Interviewer: The binder covers a patch of helices and loops, rich in charged side chains, on a bacterial HNH endonuclease.

The target sequence is: MNKCDWHLCNKSLSGKQERFCSPECKNKFYVSLRRKELKRRAVAYKGGKCVICGYDKALEALTFHHGSKKEFGISAKGYTRSWDKVKAELEECILVCANCHAEIHAGVHDIAALFGDE

The starting antibody Fv is: VH: QVQLVQSGAEVKKPGASVKVSCKASGYTFTSYFMNWVRQAPGQGLEWMGWIKTGSGTTNYAQKVQGRVTMTADTSTSTAYMDLRSLRSDDTAVYYCARDDDYDEDDSDLGMAVWGQGTTVTVSS VL: DIVMTQTPLSLSVTPGQPASISCKSSQSVQNYYGVNLFYWYLQKPGQPPQLLIYEGTKRLSGVPDRFSGSGSGTDFTLKISRVEAEDVGIYYCMQDNESPDTFGQGTKVEIK

Predicted complex (target, then binder):
């Protein structure tokens, strides 16, 4: 019959349950959905493709590289903020694919010009 | 401990400018938004704008757009609010307040840390 | 601008009795993802405002559990189950979903 809609849950639905076996699984499902939609919107805002090589295929293979020291974890907290604040965080980042991101850490790319002046 | 310490009281004449400082300590200054909120005597709170201190990106309330400049000095961990062309109805207490957007609970907490306030009096 | 309307504007409460404050916004304060970007602040006499409730319903760490927030979208309520002397001050609702951030007019809570 019907399984819980949260993809990491194997429990069957019971009684009057239509989609989720528990409030916890319902929450996890909608948090995951909101985080994916936020990333899609943020990627579009940053131009939709890696600024180094132009990669634009899989959303999951794109990341935001923060100019100062760390990756910006857009999906962790951005969905609880106004879009104006998400945009202001993204101005401190460049959009790169996973390969170019690894190459930045290996010192292959000179990326200072991509962030603008301080 | 997170602290915001503001500059002292100011008395100004109409048409002058004022620059209020907000010195931050106890956290990574460039990782947060800094808000400026004012309160006229006997009145409610009025948001003036914020600055993302890491990039200098600003967002100003329309009411003060064109008269306000918010800046941040990352070397001293100090935010500034400069209000020009002062009028008597700019008389208020001006607060800086850090917008706390990263904590252990993964929640945007809003303005959880406030400075002590700076009284600006505009009179002839 | 989103107008935040508080009622009542003044409240005189016997110690130990409940208090309730309403805040209505002129439009939804939910962001694109359905999160209420809505807050309750208390300003005690002579102090800066202090945050009590975020996302309309969640207490900031250290805020007593006699404070509770409820509501969604445009209608929000702050309740104090048993008012104490330290709860005196002016309560403000606030939204930061759309620029400019806007506050309610404030509700003054006094002990009678």
């Amino acid at each position: 019959m019907n399984k819980c809609d949260w993809h990491l849950c194997n429990k069957s639905l019971s009684g009057k349950q239509e989609r989720f076996c528990s409030p916890e699984c319902k929450n996890k499902f909608y948090v995951s959905l909101r985080r994916k939609e936020l990333k899609r919107r943020a990627v579009a805002y940053k131009g939709g493709k890696c600024v180094i090589c132009g990669y634009d295929k899989a959303l999951e293979a794109l990341t935001f590289h923060h100019g100062s020291k760390k990756e910006f974890g857009i999906s962790a907290k951005g969905y609880t903020r106004s879009w104006d604040k998400v945009k202001a965080e993204l101005e401190e980042c460049i959009l790169v694919c996973a390969n170019c991101h690894a190459e930045i850490h290996a010192g292959v790319h000179d990326i200072a010009a991509l962030f603008g002046d301080e | 401990q997170v602290q915001l310490v503001q500059s002292g009281a100011e008395v100004k004449k109409p048409g002058a400018s004022v620059k209020v400082s907000c010195k931050a300590s106890g956290y990574t200054f460039t990782s947060y938004f800094m808000n400026w909120v004012r309160q006229a005597p006997g009145q409610g709170l009025e948001w003036m704008g914020w600055i993302k201190t890491g990039s200098g990106t600003t967002n100003y309330a329309q009411k003060v757009q064109g008269r306000v400049t918010m800046t941040a000095d990352t070397s001293t961990s100090t935010a500034y609010m400069d209000l020009r062309s002062l009028r008597s109805d700019d008389t208020a207490v001006y607060y800086c307040a850090r917008d706390d957007d990263y904590d252990e609970d993964d929640s945007d907490l809003g303005m959880a840390v406030w400075g002590q306030g700076t009284t600006v009096t505009v009179s002839s | 601008d989103i107008v935040m309307t508080q009622t009542p504007l003044s409240l005189s409460v016997t110690p130990g009795q409940p208090a309730s404050i309403s805040c209505k916004s002129s439009q939804s304060v939910q962001n694109y993802y359905g999160v209420n970007l809505f807050y309750w602040y208390l300003q005690k006499p002579g102090q800066p405002p202090q945050l009590l409730i975020y996302e309309g319903t969640k207490r900031l760490s250290g805020v007593p559990d006699r404070f509770s927030g409820s509501g969604s979208g445009t209608d929000f309520t702050l309740k104090i189950s048993r008012v104490e002397a330290e709860d005196v001050g002016i309560y403000y609702c606030m939204q930061d979903n759309e620029s400019p951030d806007t506050f309610g007019q404030g509700t003054k809570v006094e002990i009678k």

Designer: Every structure and binding effect here is computed, not measured. Numbering runs sequentially along each chain, and residues without a chain label are the target's.

Interviewer: What do heavy-chain S55K in CDR-H2 and heavy-chain Y102M in CDR-H3 do?

Designer: Predicted affinity is higher, making this the incumbent, the best design so far. The lysine gives up the serine's side-chain hydrogen bond to E92 but forms salt bridges with E91 and D117. The methionine loses the tyrosine's contacts with K77 and R81. The charge pairing plausibly helps, though neither change is tested alone.

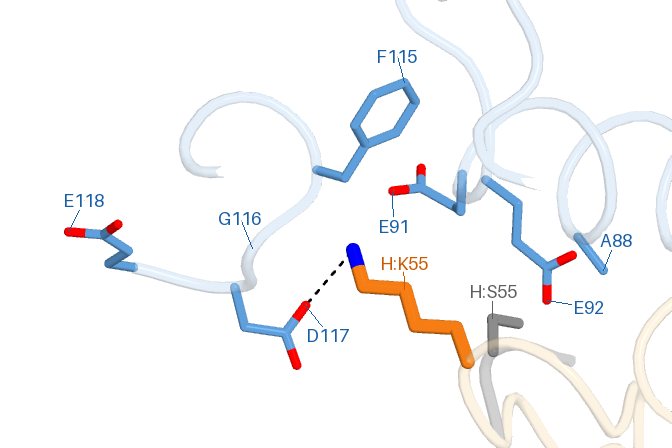
Heavy-chain S55K near E91, E92 and D117, with the old side chain gray, the new one orange and target residues blue. Throughout, dashed lines are the polar contacts of just the one model drawn; the text goes by what most predictions agree on, which may be fewer bonds.

Interviewer: What about heavy-chain K55T with light-chain N31Q and E55R?

Designer: They give lower predicted affinity. Threonine drops both salt bridges, and glutamine in CDR-L1 keeps the hydrogen bond to R81's backbone but loses Y79's. The arginine in CDR-L2 sits near R34, which may repel it.

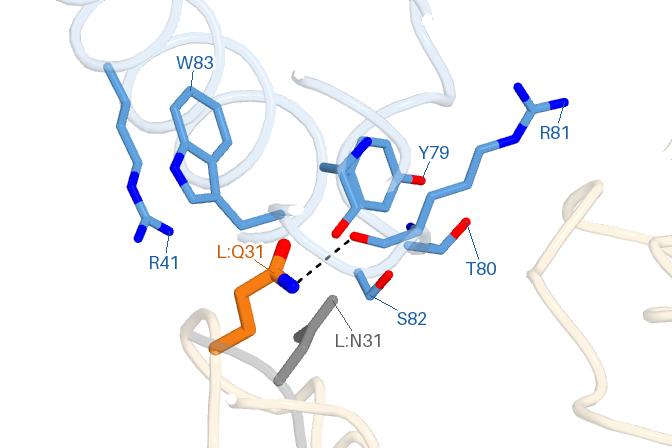
Light-chain N31Q near Y79 and R81.

Interviewer: And heavy-chain T57R with light-chain G34R and L37I?

Designer: Predicted affinity is about the same, so the incumbent stays. The heavy-chain arginine pairs with E91 but approaches positive K87, and heavy-chain K55 stops packing against E91, so the effects may cancel. The light-chain arginine only grazes R34, while isoleucine trades S82 for T80.

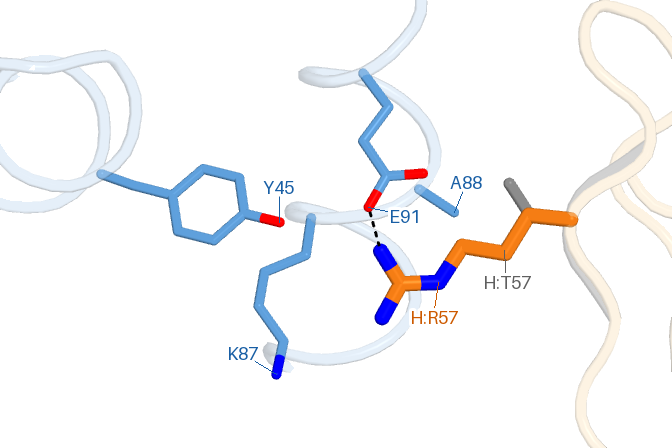
Heavy-chain T57R near K87, A88 and E91.

Interviewer: How do heavy-chain D105G and D108S fare in CDR-H3?

Designer: This step has higher predicted affinity, and both changes carry forward. Serine replaces salt bridges to R81 and K85 with side-chain hydrogen bonds to T80 and R81. Glycine replaces an aspartate that had no stable contact. Heavy-chain M102 gains a backbone hydrogen bond to K77, and heavy-chain D106 engages Y79, suggesting the loop settles more favorably.

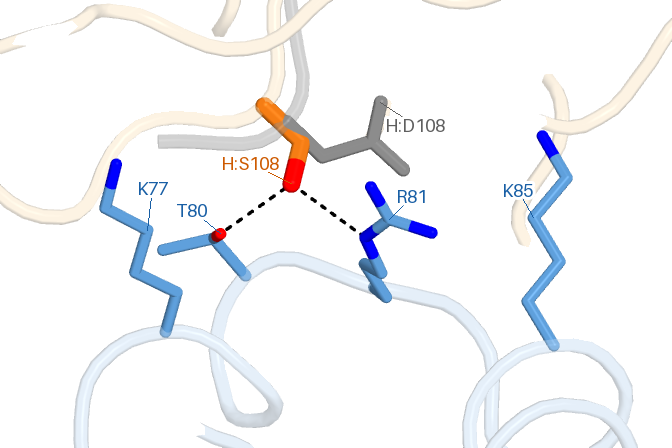
Heavy-chain D108S near T80, R81 and K85.

Interviewer: What follows from heavy-chain K55V and light-chain D96F?

Designer: Much lower predicted affinity. Valine loses the lysine's contact with E91, and phenylalanine removes CDR-L3's salt bridge to K85 while hardly contacting anything. Hydrophobic groups seem poor partners for these charges, though I can't divide the blame.

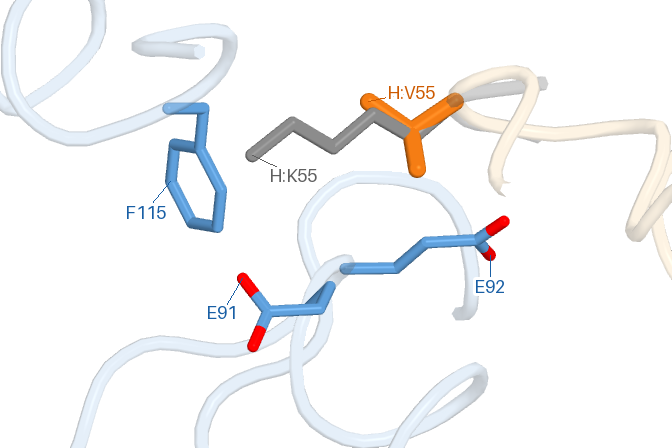
Heavy-chain K55V near E91 and E92.

Interviewer: And heavy-chain T57Y with light-chain L37S?

Designer: Predicted affinity comes out lower. Tyrosine adds packing against E91, but the small serine loses the leucine's contacts with R81 and S82. Light-chain N31 also loses its bond to R81's backbone. Those losses probably outweigh the gain.

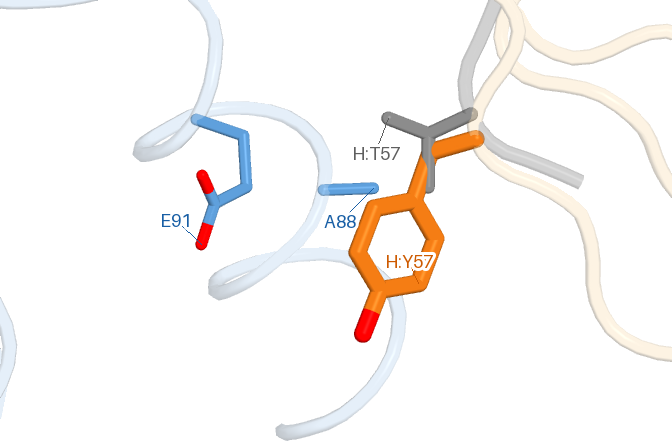
Heavy-chain T57Y near A88 and E91.

Interviewer: What happens with heavy-chain S31R, K52L and G54Y?

Designer: The combination is lower in predicted affinity. Leucine still lies against E92 but cannot keep the lysine's salt bridge. Tyrosine contacts K69 and E92, yet the glycine's backbone hydrogen bond to E92 disappears. The CDR-H1 arginine leaves K70 and merely brushes E71. Losing E92's polar partners is a likely cost.

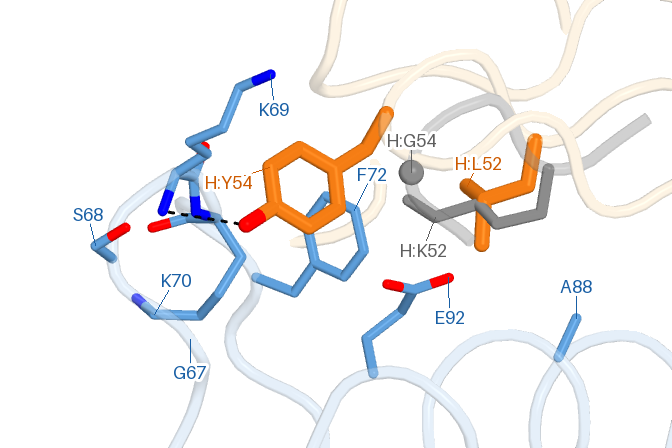
Heavy-chain K52L and G54Y near K69, A88 and E92.

Interviewer: How about heavy-chain F33Y and D106E?

Designer: Predicted affinity is far lower. The tyrosine hydrogen-bonds to E89 but loses the phenylalanine's packing against A88 and E89. Glutamate, just one carbon longer than aspartate, loses the R35 salt bridge and the hydrogen bonds to Y79 and T80. The binder also shifts on the target, suggesting that at least one site needs an exact fit.

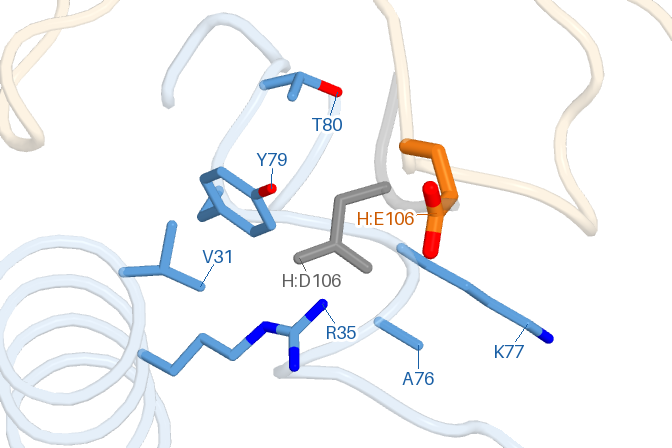
Heavy-chain D106E near R35, Y79 and T80.

Interviewer: And heavy-chain S108T with light-chain Y33R?

Designer: That pair leaves predicted affinity lower. The tyrosine lay against R34, E37, L38 and Y79 and hydrogen-bonded to R41. Arginine keeps the backbone bond to R34 but packs only against G78. Threonine preserves most of the serine's contacts, so I suspect the missing ring.

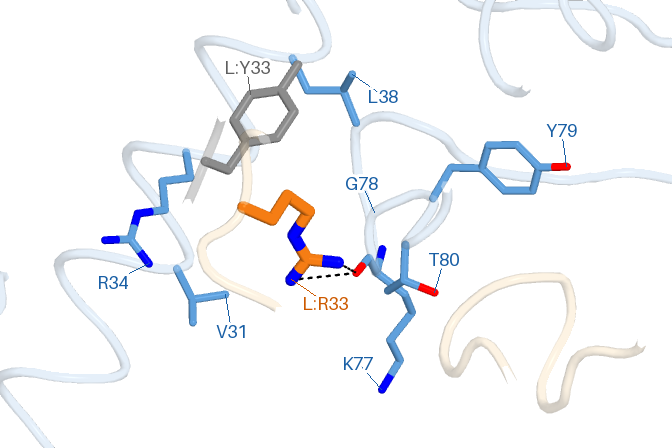
Light-chain Y33R near R34, L38, G78 and Y79.

Interviewer: What of heavy-chain S107N with light-chain Y33N?

Designer: Again, predicted affinity is lower. The light-chain asparagine holds R34 and Y79 but loses E37, L38 and R41, consistent with this site preferring a broad ring. The heavy-chain asparagine, like the serine, only skims T80.

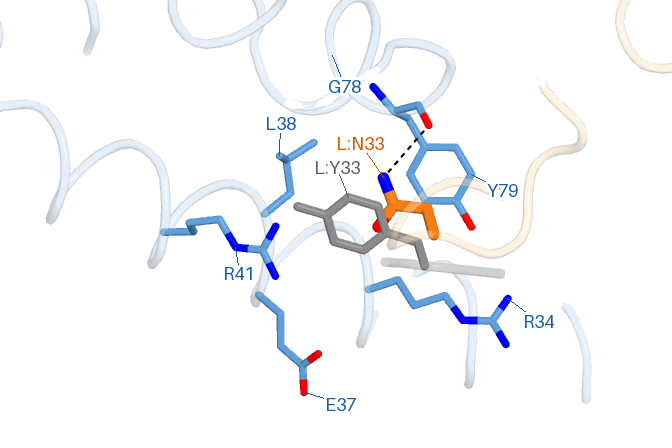
Light-chain Y33N near R34, E37, L38 and Y79.

Interviewer: Where do light-chain G34L and S99G lead?

Designer: To lower predicted affinity. Leucine adds packing against R34, and the new glycine gives up only a faint contact with D84. Elsewhere, heavy-chain M102 loses its bond to K77 and heavy-chain D106 releases Y79. That may matter, as the local contacts don't explain the result.

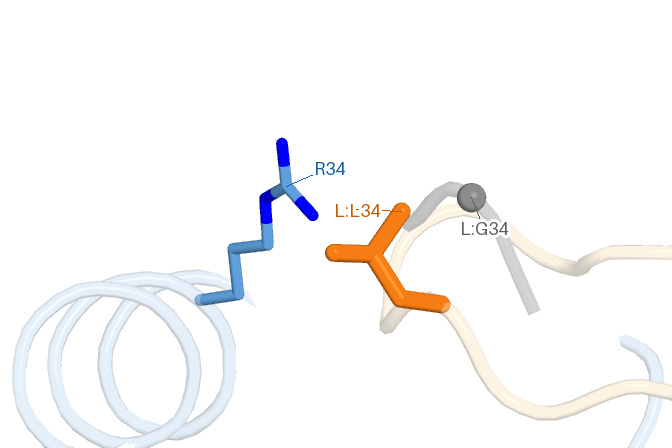
Light-chain G34L near target R34.

Interviewer: And heavy-chain S31R and G110E with light-chain N97L?

Designer: Predicted affinity is lower than the incumbent's. Glutamate forms salt bridges with R81 and K85 where glycine had none, but heavy-chain D101 loses its bridge to R81 and heavy-chain D106 its bridge to R35, so the new charge may disturb the loop. The arginine lies against K69, a like charge, and leucine remains marginal at S82.

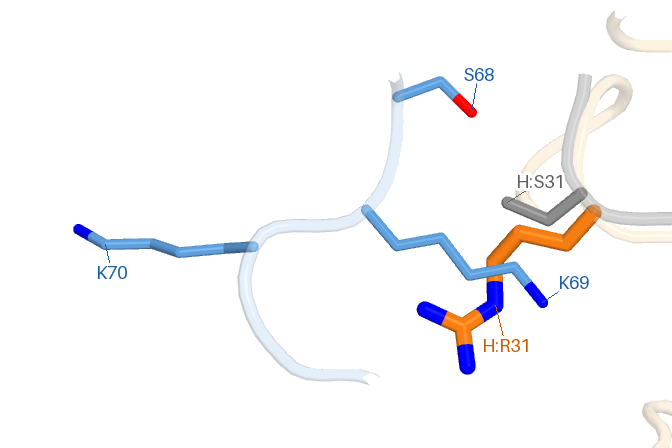
Heavy-chain S31R near K69 and K70.

Interviewer: What do heavy-chain S107T and light-chain G34M give?

Designer: Lower predicted affinity. Methionine adds contact with R34, while threonine stays peripheral. Heavy-chain M102 and D106 again lose their bonds to K77 and Y79, respectively. Extra packing apparently fails to compensate, though the cause is unclear.

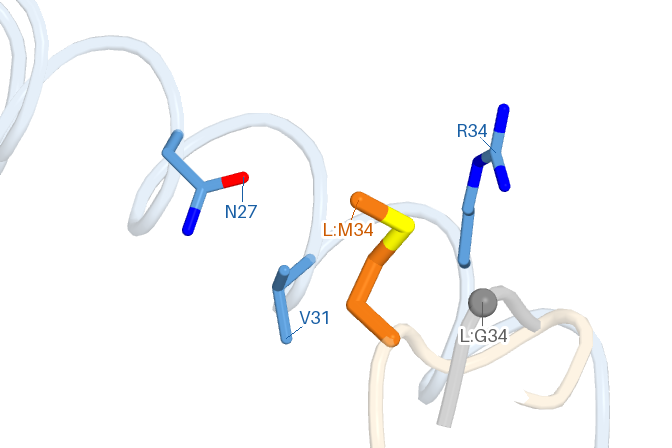
Light-chain G34M near target V31 and R34.

Interviewer: How do heavy-chain G105P and S107G with light-chain L37D compare?

Designer: Their predicted affinity is lower. Aspartate loses the leucine's packing against R81 and S82 and forms no salt bridge in return. Glycine gains a backbone bond to K77, which proline only grazes, but CDR-H3 loses bridges to R35 and R81. Either lost packing or altered loop flexibility could be responsible.

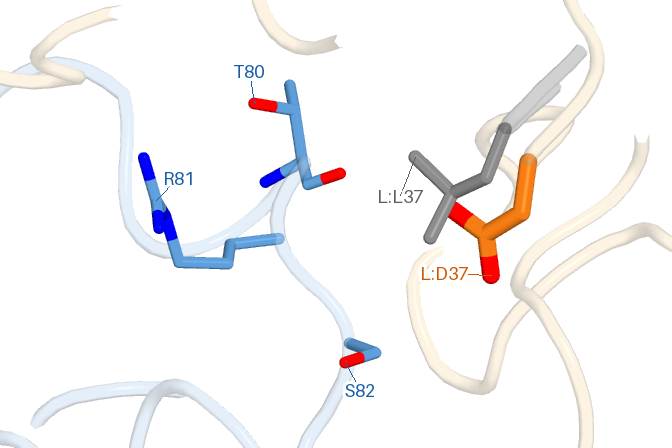
Light-chain L37D near T80, R81 and S82.

Interviewer: And heavy-chain F33H with heavy-chain D99Q?

Designer: Predicted affinity is much lower. The binder cannot be placed reliably, so its new contacts are unknown. The phenylalanine covered K85, A88 and E89, and the aspartate paired with K85. Replacing both plausibly undermines a central anchor.

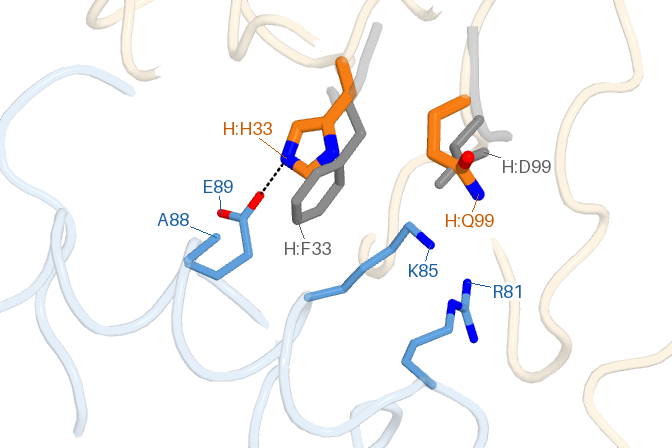
Heavy-chain F33H and D99Q with K85, A88 and E89.

Interviewer: What about heavy-chain S31R and D103P with light-chain Y32E?

Designer: Predicted affinity is higher, and all three changes are kept. Glutamate gives up the tyrosine's contacts with E37 but forms a salt bridge with R41. Arginine trades the serine's K70 contact for E71 and F72, although positive K77 is close. Proline makes no lasting contact but may shape CDR-H3, where heavy-chain D101 gains a bridge to K77 and heavy-chain S108 releases T80. The same arginine appeared in two losing steps, and no single change can take the credit.

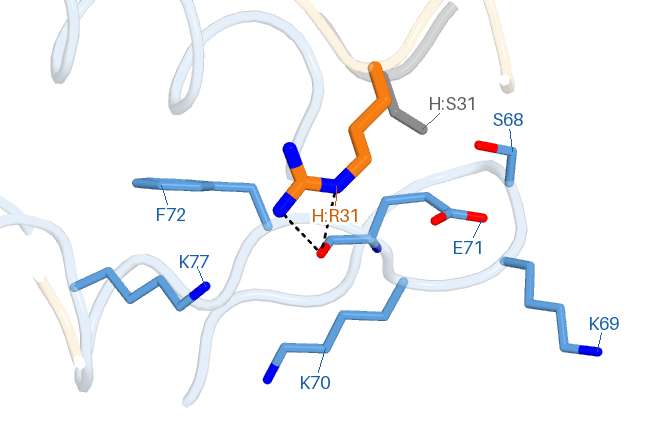
Heavy-chain S31R near E71, F72 and K77.

Interviewer: Which design is best overall?

Designer: This incumbent, with a confidently modelled interface and far higher predicted affinity than the start. It carries heavy-chain S31R, S55K, Y102M, D103P, D105G and D108S, plus light-chain Y32E.

Its sequence is: VH: QVQLVQSGAEVKKPGASVKVSCKASGYTFTRYFMNWVRQAPGQGLEWMGWIKTGKGTTNYAQKVQGRVTMTADTSTSTAYMDLRSLRSDDTAVYYCARDDDMPEGDSSLGMAVWGQGTTVTVSS VL: DIVMTQTPLSLSVTPGQPASISCKSSQSVQNEYGVNLFYWYLQKPGQPPQLLIYEGTKRLSGVPDRFSGSGSGTDFTLKISRVEAEDVGIYYCMQDNESPDTFGQGTKVEIK

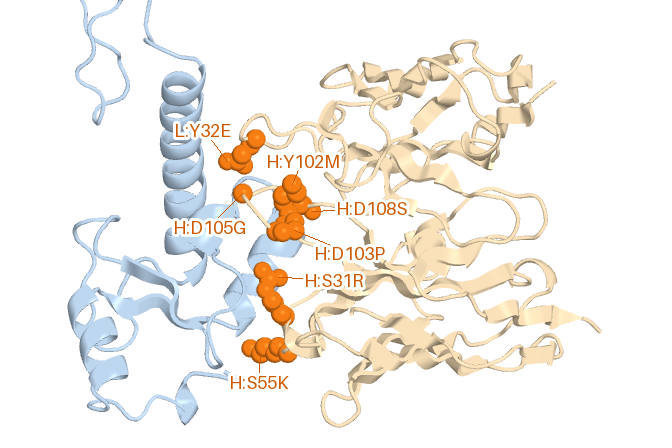
The final complex, with the target pale blue, the binder pale orange and changed side chains as orange spheres.

Interviewer: So what does this target want from a binder?

Designer: The predictions favor well-placed acids facing its basic residues: heavy-chain D99 and light-chain D96 at K85, heavy-chain D101 at K77 and R81, heavy-chain D106 at R35, and light-chain E32 at R41. Around acidic E91 and E92, they favor lysines at heavy-chain 52 and 55, with glycine at heavy-chain 54.

Aromatic rings supply the main packing: heavy-chain F33 and W50 over K85 and A88, and light-chain Y33 across L38 and Y79. Along the loop from Y79 to S82, light-chain N31 bonds to the backbone while light-chain V35 and L37 offer hydrophobic contact.

Because changes came in groups, each preference is an inference. Still, the predictions argue against removing K85's partners, replacing the rings at heavy-chain 33 or light-chain 33, lengthening heavy-chain D106, or making light-chain 37 polar. They also warn against new contacts that cost CDR-H3 its hold on Y79 or R35.